Minibinder design against a Pasteurellaceae phage-related protein

A tryptophan, with its broad indole ring, sits in a loop of the target, a phage-related protein from Pasteurellaceae. A helical minibinder of 91 residues is modelled against this loop and the nearby strands and loops. All structures and binding effects here are a computer's predictions, not measurements.

Target sequence: MKELFNFKVQWGMQLDFKPKVDVIKFGDGYEQRRVESINSIPLSTTATIRYHKTRERNMIGSLDSFLMRHGGYKSFEWIPPGESKRILIVCSEWSKIDNGPYVEYSLQFRQVFN

Starting binder: SARKRAKDRFQEVLYDSQNAAQDQGEAGFASKPNPQRLQAELKAEVQAALSRLEREFMAELETAEDPDELVRRYGRRVKAAVARLLRRFLQ

Each variant is made from the running best and compared with it. Target residues are marked as such, and all others are the binder's.

1. Problem: Q11, in helix 1, makes a backbone hydrogen bond to target Y102. Is the Q11M variant predicted to be a stronger binder? Solution: Yes, stronger, and it becomes the running best. Methionine lies against target P101 and Y102, whose rings probably suit a flexible, nonpolar neighbour better than an amide.

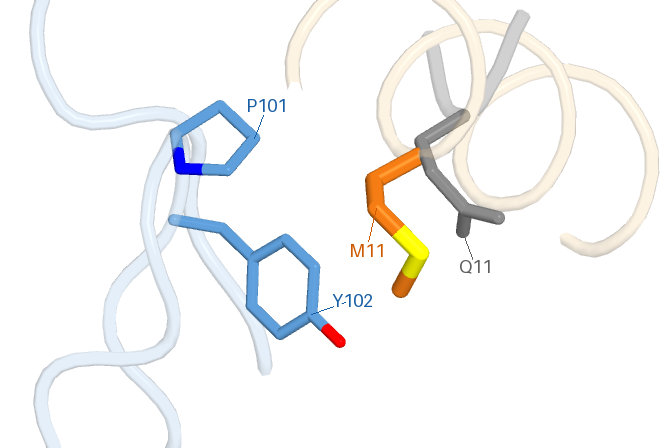
Q11M beside target P101 and Y102, with the old side chain gray, the new one orange and target residues blue. The close-ups each come from a single predicted structure, whose polar contacts are dashed; some don't hold up in repeat predictions, and the text doesn't count them.

2. Problem: E12, in helix 1, hydrogen-bonds to target H52, touches target P101 and forms a salt bridge with target R55. What is E12Y likely to do to binding? Solution: Likely diminish it greatly. The model finds no reliable placement for the binder. Losing the negative charge, adding a bulky ring or both may be responsible.

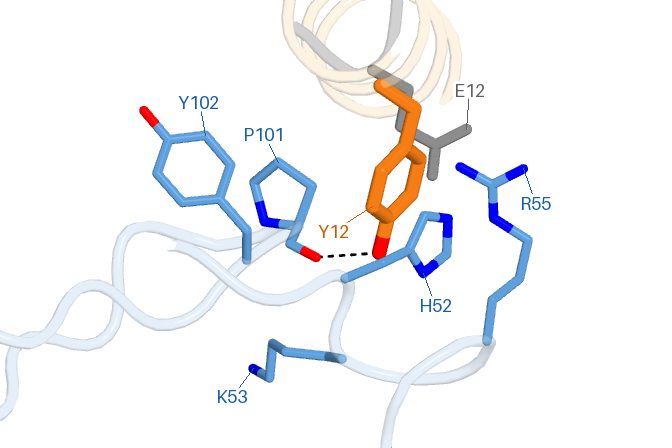
E12Y with target H52, R55, P101 and Y102.

3. Problem: In helix 1, Y15 rests against target R50, Y51 and H52 and hydrogen-bonds to target E56 and the R50 backbone, while Q18 grazes target W11 and R50. S51, in helix 2, has no lasting contact. In the model, does Y15F+Q18L+S51P tighten or loosen the complex? Solution: Neither; it fares about the same and is not kept. F15 meets target R50, N99 and Y102, L18 only brushes target W11, and P51 stays clear. The hydroxyl at 15 seems dispensable, though opposing effects could cancel.

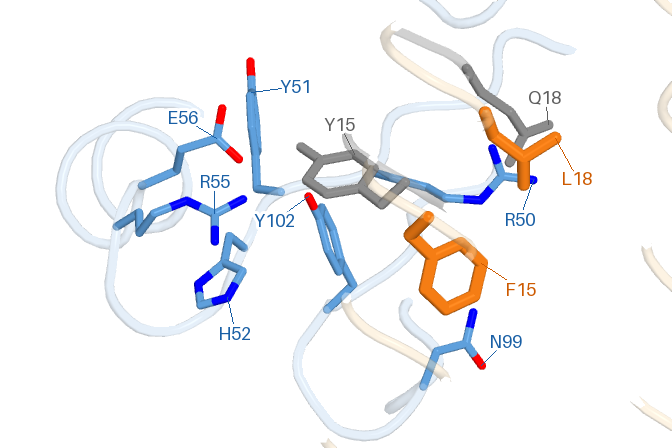
Y15F and Q18L with target R50, H52, E56, N99 and Y102.

4. Problem: M11 touches target P101 and Y102. In helix 2, L42 and K43 lie against target W11, and K43 also reaches target G12. Is M11V+L42A+K43D predicted to disrupt association? Solution: Yes, association suffers. V11 and A42 keep their partners and D43 hydrogen-bonds to target W11, but V46 loses touch with that tryptophan. Shorter side chains may cover it less well, although no edit can be singled out.

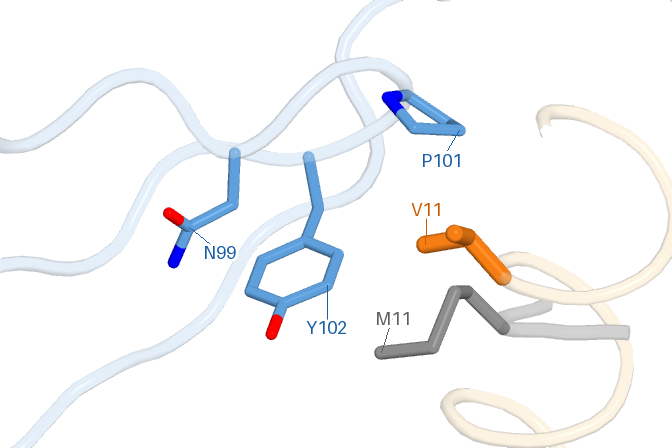
M11V with target N99, P101 and Y102.

5. Problem: In helix 1, Q22 hydrogen-bonds to the backbone of target V9 and W11, and D23 pairs with target K8. K43 contacts target W11 and G12. Does Q22K+D23E+K43M leave predicted binding intact? Solution: No, it impairs it severely, and the binder's position becomes uncertain. Lysine cannot both donate and accept hydrogen bonds as glutamine does, making Q22K a plausible but unproven culprit.

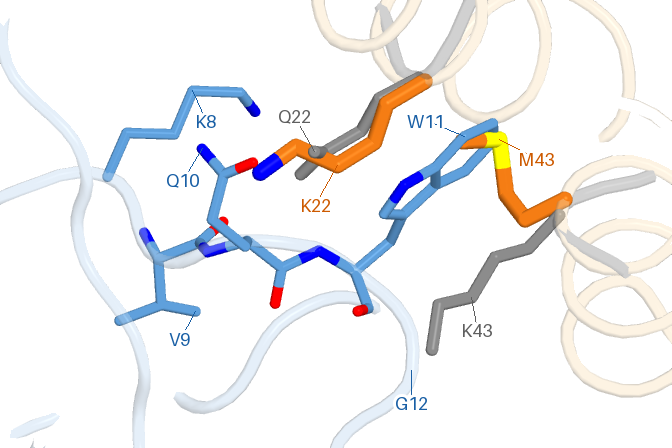
Q22K and K43M, laid onto the earlier design's pose, with target K8 through G12.

6. Problem: E12 engages target H52, R55 and P101. Is the E12Q variant expected to be a stronger binder? Solution: No, far weaker, with no dependable docking. Glutamine is nearly the same size as glutamate but neutral, which suggests that the carboxylate matters in this basic corner of the target.

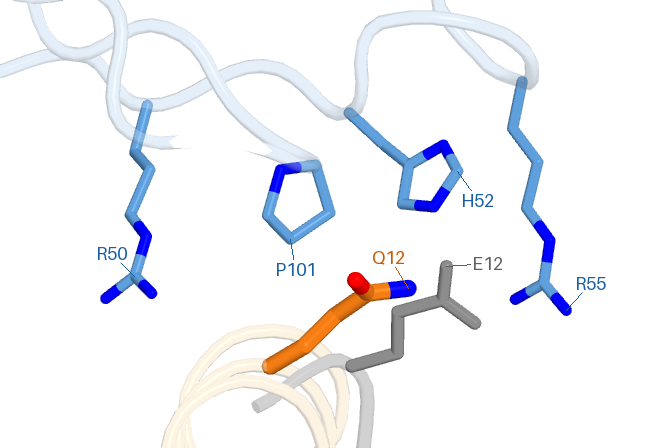
E12Q with target R50, H52, R55 and P101.

7. Problem: Q36, in helix 2, skims target P81, G82 and E83. What is Q36R likely to do to binding? Solution: Likely nothing, and it is not kept. Arginine gains a salt bridge with target E83 and touches target L15. At the rim of the interface, such a pair may gain little over contact with water.

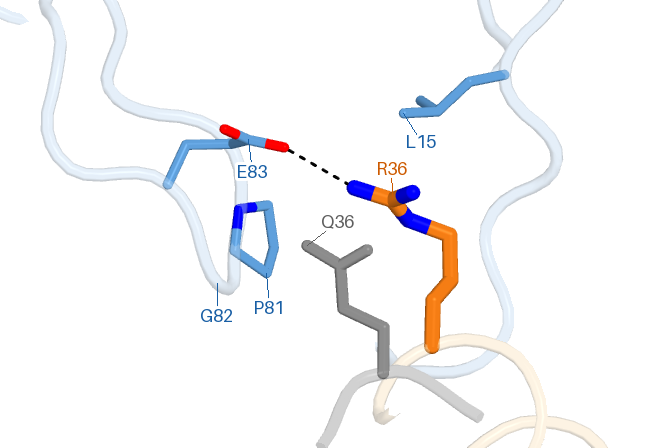
Q36R with target L15, P81, G82 and E83.

8. Problem: N19, in helix 1, lightly touches target Q10. Q22 bonds to that loop's backbone, and V46, in helix 2, contacts target W11. In the model, does N19L+Q22L+V46F tighten or loosen the complex? Solution: It loosens it drastically, leaving no credible arrangement. Leucine cannot supply the side-chain hydrogen bonds of Q22, though the other edits may also contribute.

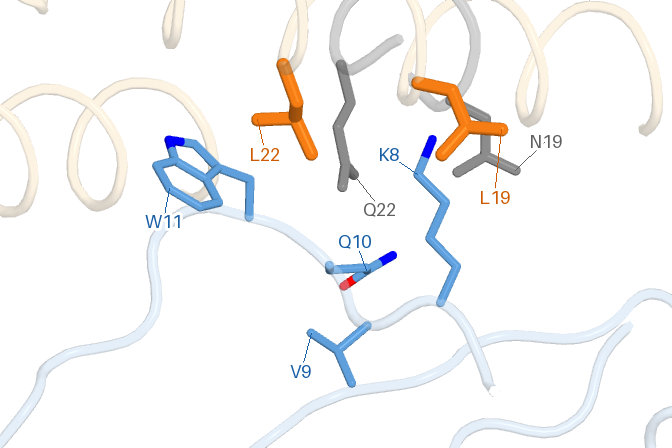
Q22L and N19L with target K8, V9, Q10 and W11.

9. Problem: Y15 lies along target R50, Y51 and H52 and hydrogen-bonds to target E56. Is Y15S predicted to disrupt association? Solution: Yes, association is weakened. Serine touches only target Y102, which M11 no longer reaches. Since phenylalanine was tolerated in variant 3, the missing ring is the likely cause.

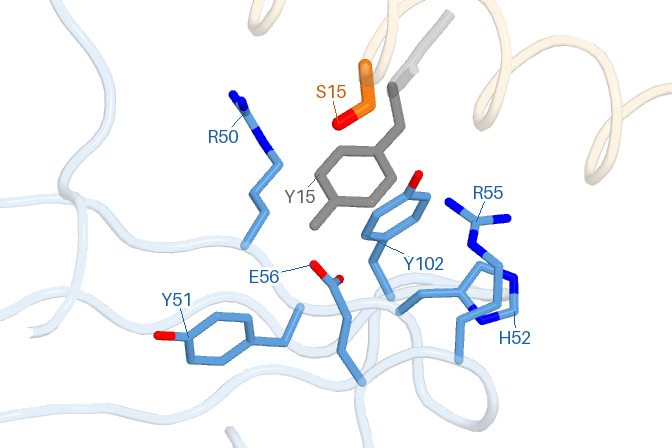
Y15S with target R50, Y51, H52, E56 and Y102.

10. Problem: D8, in helix 1, hardly reaches target G100 and P101. Y15 lies along target R50 to H52, and Q18 grazes target W11 and R50. Does D8Y+Y15F+Q18L leave predicted binding intact? Solution: Yes, and it improves it, so all three edits are carried forward. Y8 settles against target G100 and P101, F15 meets target R50, N99 and Y102, and L18 stays marginal. A ring plausibly suits the glycine-proline surface, but D8Y is not isolated, because the similar variant 3 also carries S51P.

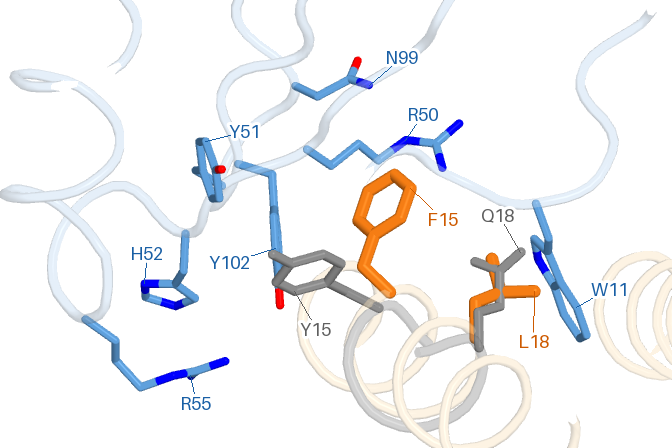
Y15F and Q18L with target W11, R50, N99 and Y102.

11. Problem: D16, in helix 1, pairs with target R55 and hydrogen-bonds to target Y102. Q22 and K43 both bond to the backbone of target W11. Is the D16Y+Q22L+K43R variant predicted to be a stronger binder? Solution: No, much weaker, and the model cannot settle on a complex. Removing both an acid and the amide at 22 probably costs too many polar links.

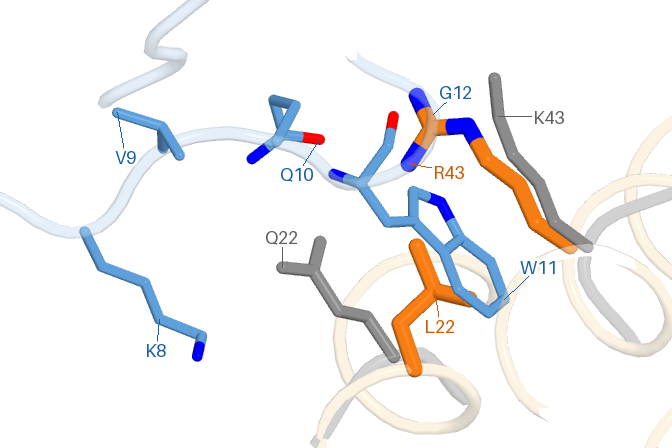
K43R and Q22L, laid onto the earlier design's pose, with target K8 through G12.

12. Problem: F15 contacts target R50, N99 and Y102, while Q39 and K43, in helix 2, flank target W11. What is F15M+Q39M+K43W likely to do to binding? Solution: Likely diminish it sharply. M15 keeps target R50 and Y102, and M39 keeps target W11. W43 touches target Q10 instead of W11, and A21 also loses that tryptophan. Disturbed packing around it is one possible explanation.

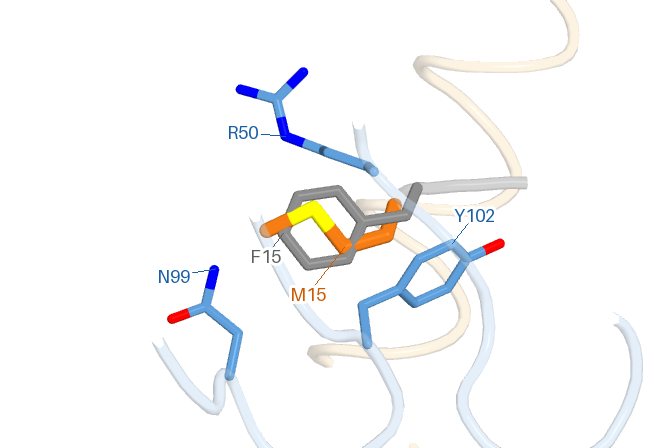
F15M with target R50, N99 and Y102.

13. Problem: E26, in helix 1, forms a salt bridge with target K8. In the model, does E26Y tighten or loosen the complex? Solution: It loosens it greatly. Tyrosine makes only glancing contact with target W11 and P81, which apparently cannot replace the charge pair.

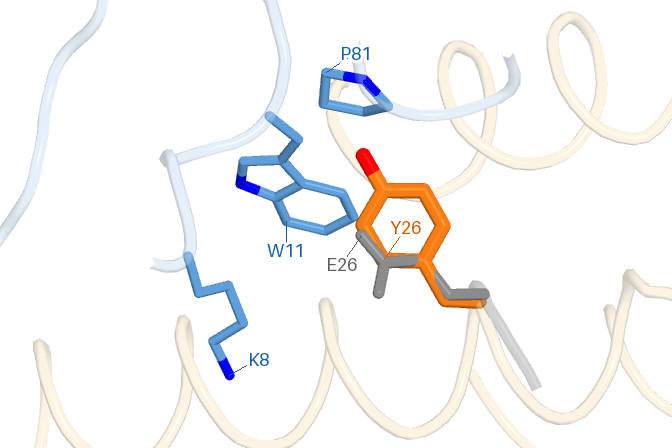
E26Y with target K8, W11 and P81.

14. Problem: Q36 just brushes target G82. Is Q36L predicted to disrupt association? Solution: No, association is largely unaffected, and the edit is not kept. Leucine skims target P81, and Q39 loses its contact with target W11. As with arginine, position 36 seems too peripheral to matter much.

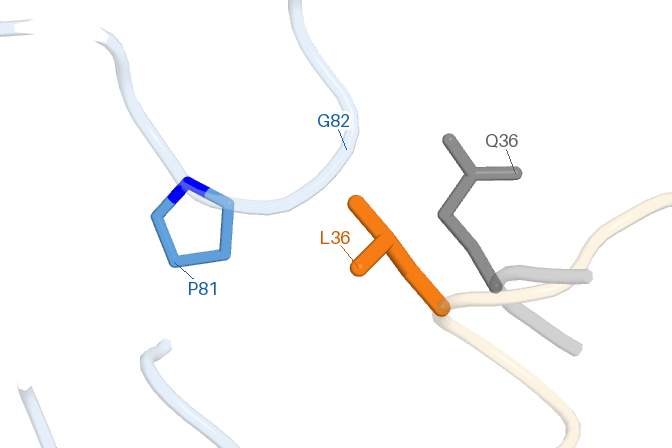
Q36L with target P81 and G82.

15. Problem: E12 engages target H52, R55 and P101, L18 grazes target W11, and E26 pairs with target K8. Does E12N+L18V+E26N leave predicted binding intact? Solution: No, it impairs it. N12 keeps target H52 and P101, and V18 leans on target W11, but both salt bridges vanish, the probable cost. The contacts do not explain why the setback is milder than for E12Q alone.

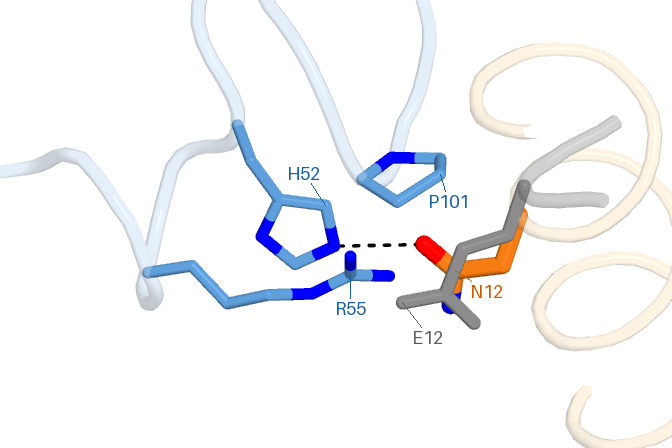
E12N with target H52, R55 and P101.

16. Problem: N19 now hydrogen-bonds to target Q10. Is the N19D variant expected to be a stronger binder? Solution: Yes, stronger, and it becomes the running best. Aspartate forms a salt bridge with target R50, so adding charge without bulk is the likely benefit. M11 and E12 gain contact with target Y102. E12 also gives up target R55, so its value cannot rest on that bridge alone.

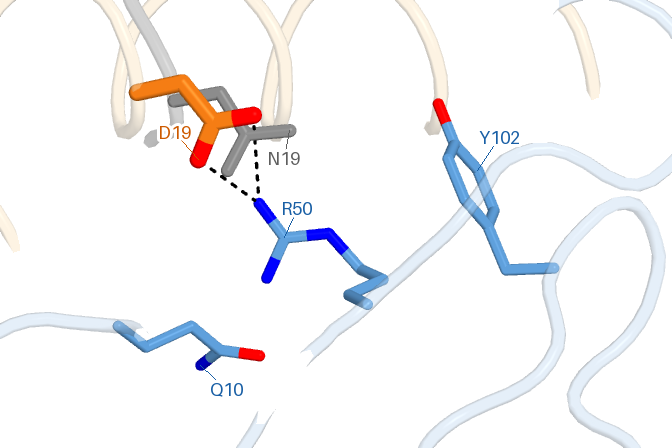
N19D with target Q10, R50 and Y102.

17. Problem: D19 pairs with target R50. What is D19Q likely to do to binding? Solution: Likely diminish it greatly. Glutamine hydrogen-bonds to target Q10, as asparagine did, and the salt bridge is lost. Both amides fare worse than aspartate, which points to charge as the reason.

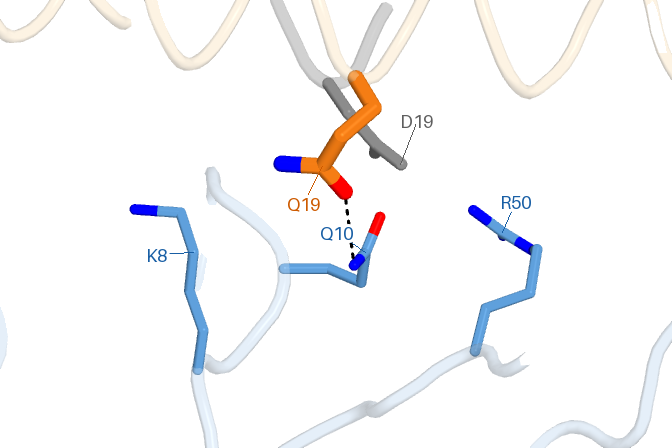
D19Q with target K8, Q10 and R50.

18. Problem: E12 hydrogen-bonds to target H52, F15 rests against target R50 and Y102, and Q39 contacts target W11. In the model, does E12M+F15Y+Q39L tighten or loosen the complex? Solution: It loosens it severely. M12 touches target H52 and R55 without the hydrogen bond, Y15 keeps the same partners, and L39 scarcely reaches target W11. Earlier variants make the lost glutamate the leading suspect.

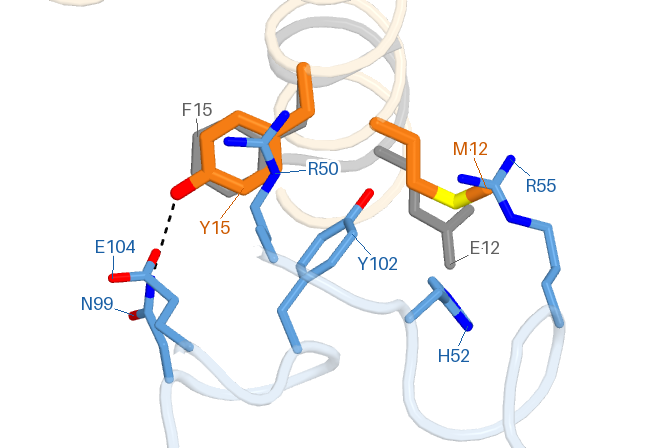
F15Y and E12M with target R50, H52, R55 and Y102.

19. Problem: F15 contacts target R50 and Y102, E26 pairs with target K8, and L42 lies against target W11. Is F15L+E26L+L42F predicted to disrupt association? Solution: Yes, badly, and no trustworthy placement emerges. Losing the ring at 15 and the acid at 26 may both hurt, as earlier single edits suggest, while the effect of L42F cannot be separated.

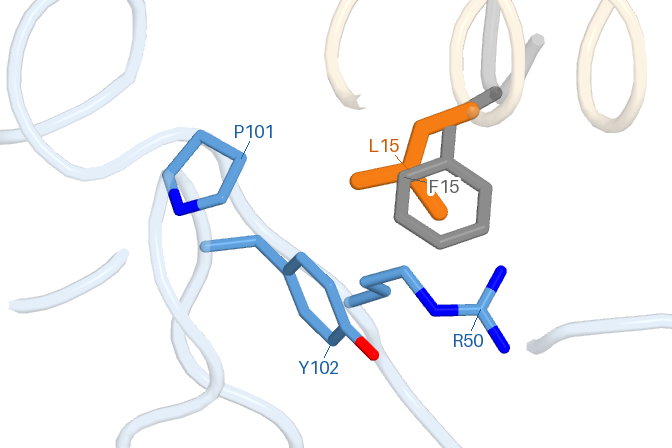
F15L with target R50, P101 and Y102.

The overall best is variant 16, which carries D8Y+Q11M+Y15F+Q18L+N19D. It is predicted to bind far better than the starting design, and its interface is modelled with confidence.

Final binder: SARKRAKYRFMEVLFDSLDAAQDQGEAGFASKPNPQRLQAELKAEVQAALSRLEREFMAELETAEDPDELVRRYGRRVKAAVARLLRRFLQ

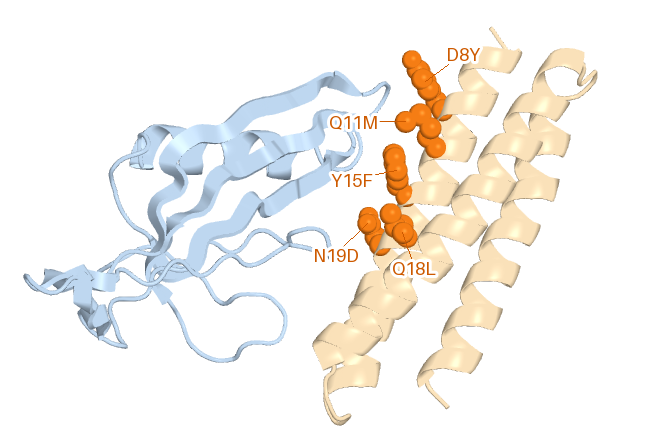
The final complex, with the target pale blue, the binder pale orange and side chains that differ from the start as orange spheres.

For this target, the predictions favor acids along helix 1: E12 at target H52, D19 at target R50 and E26 at target K8. D16 and D23 add salt bridges to target R55 and K8, though neither is tested alone. They also favor nonpolar cover for target G100, P101 and Y102, supplied by methionine at 11 and, less certainly, tyrosine at 8, plus an aromatic ring at 15 against target R50 and Y102.

Target W11 is surrounded by L18, A21, Q22, Q39, L42 and K43, with Q22 and K43 bonding to its backbone. Every variant that changes 22 or 43 fares worse, always alongside other edits, so keeping glutamine and lysine there is the cautious choice. The predictions argue against neutralizing the acids at 12, 19 and 26 or shrinking the ring at 15, and show little to gain at position 36.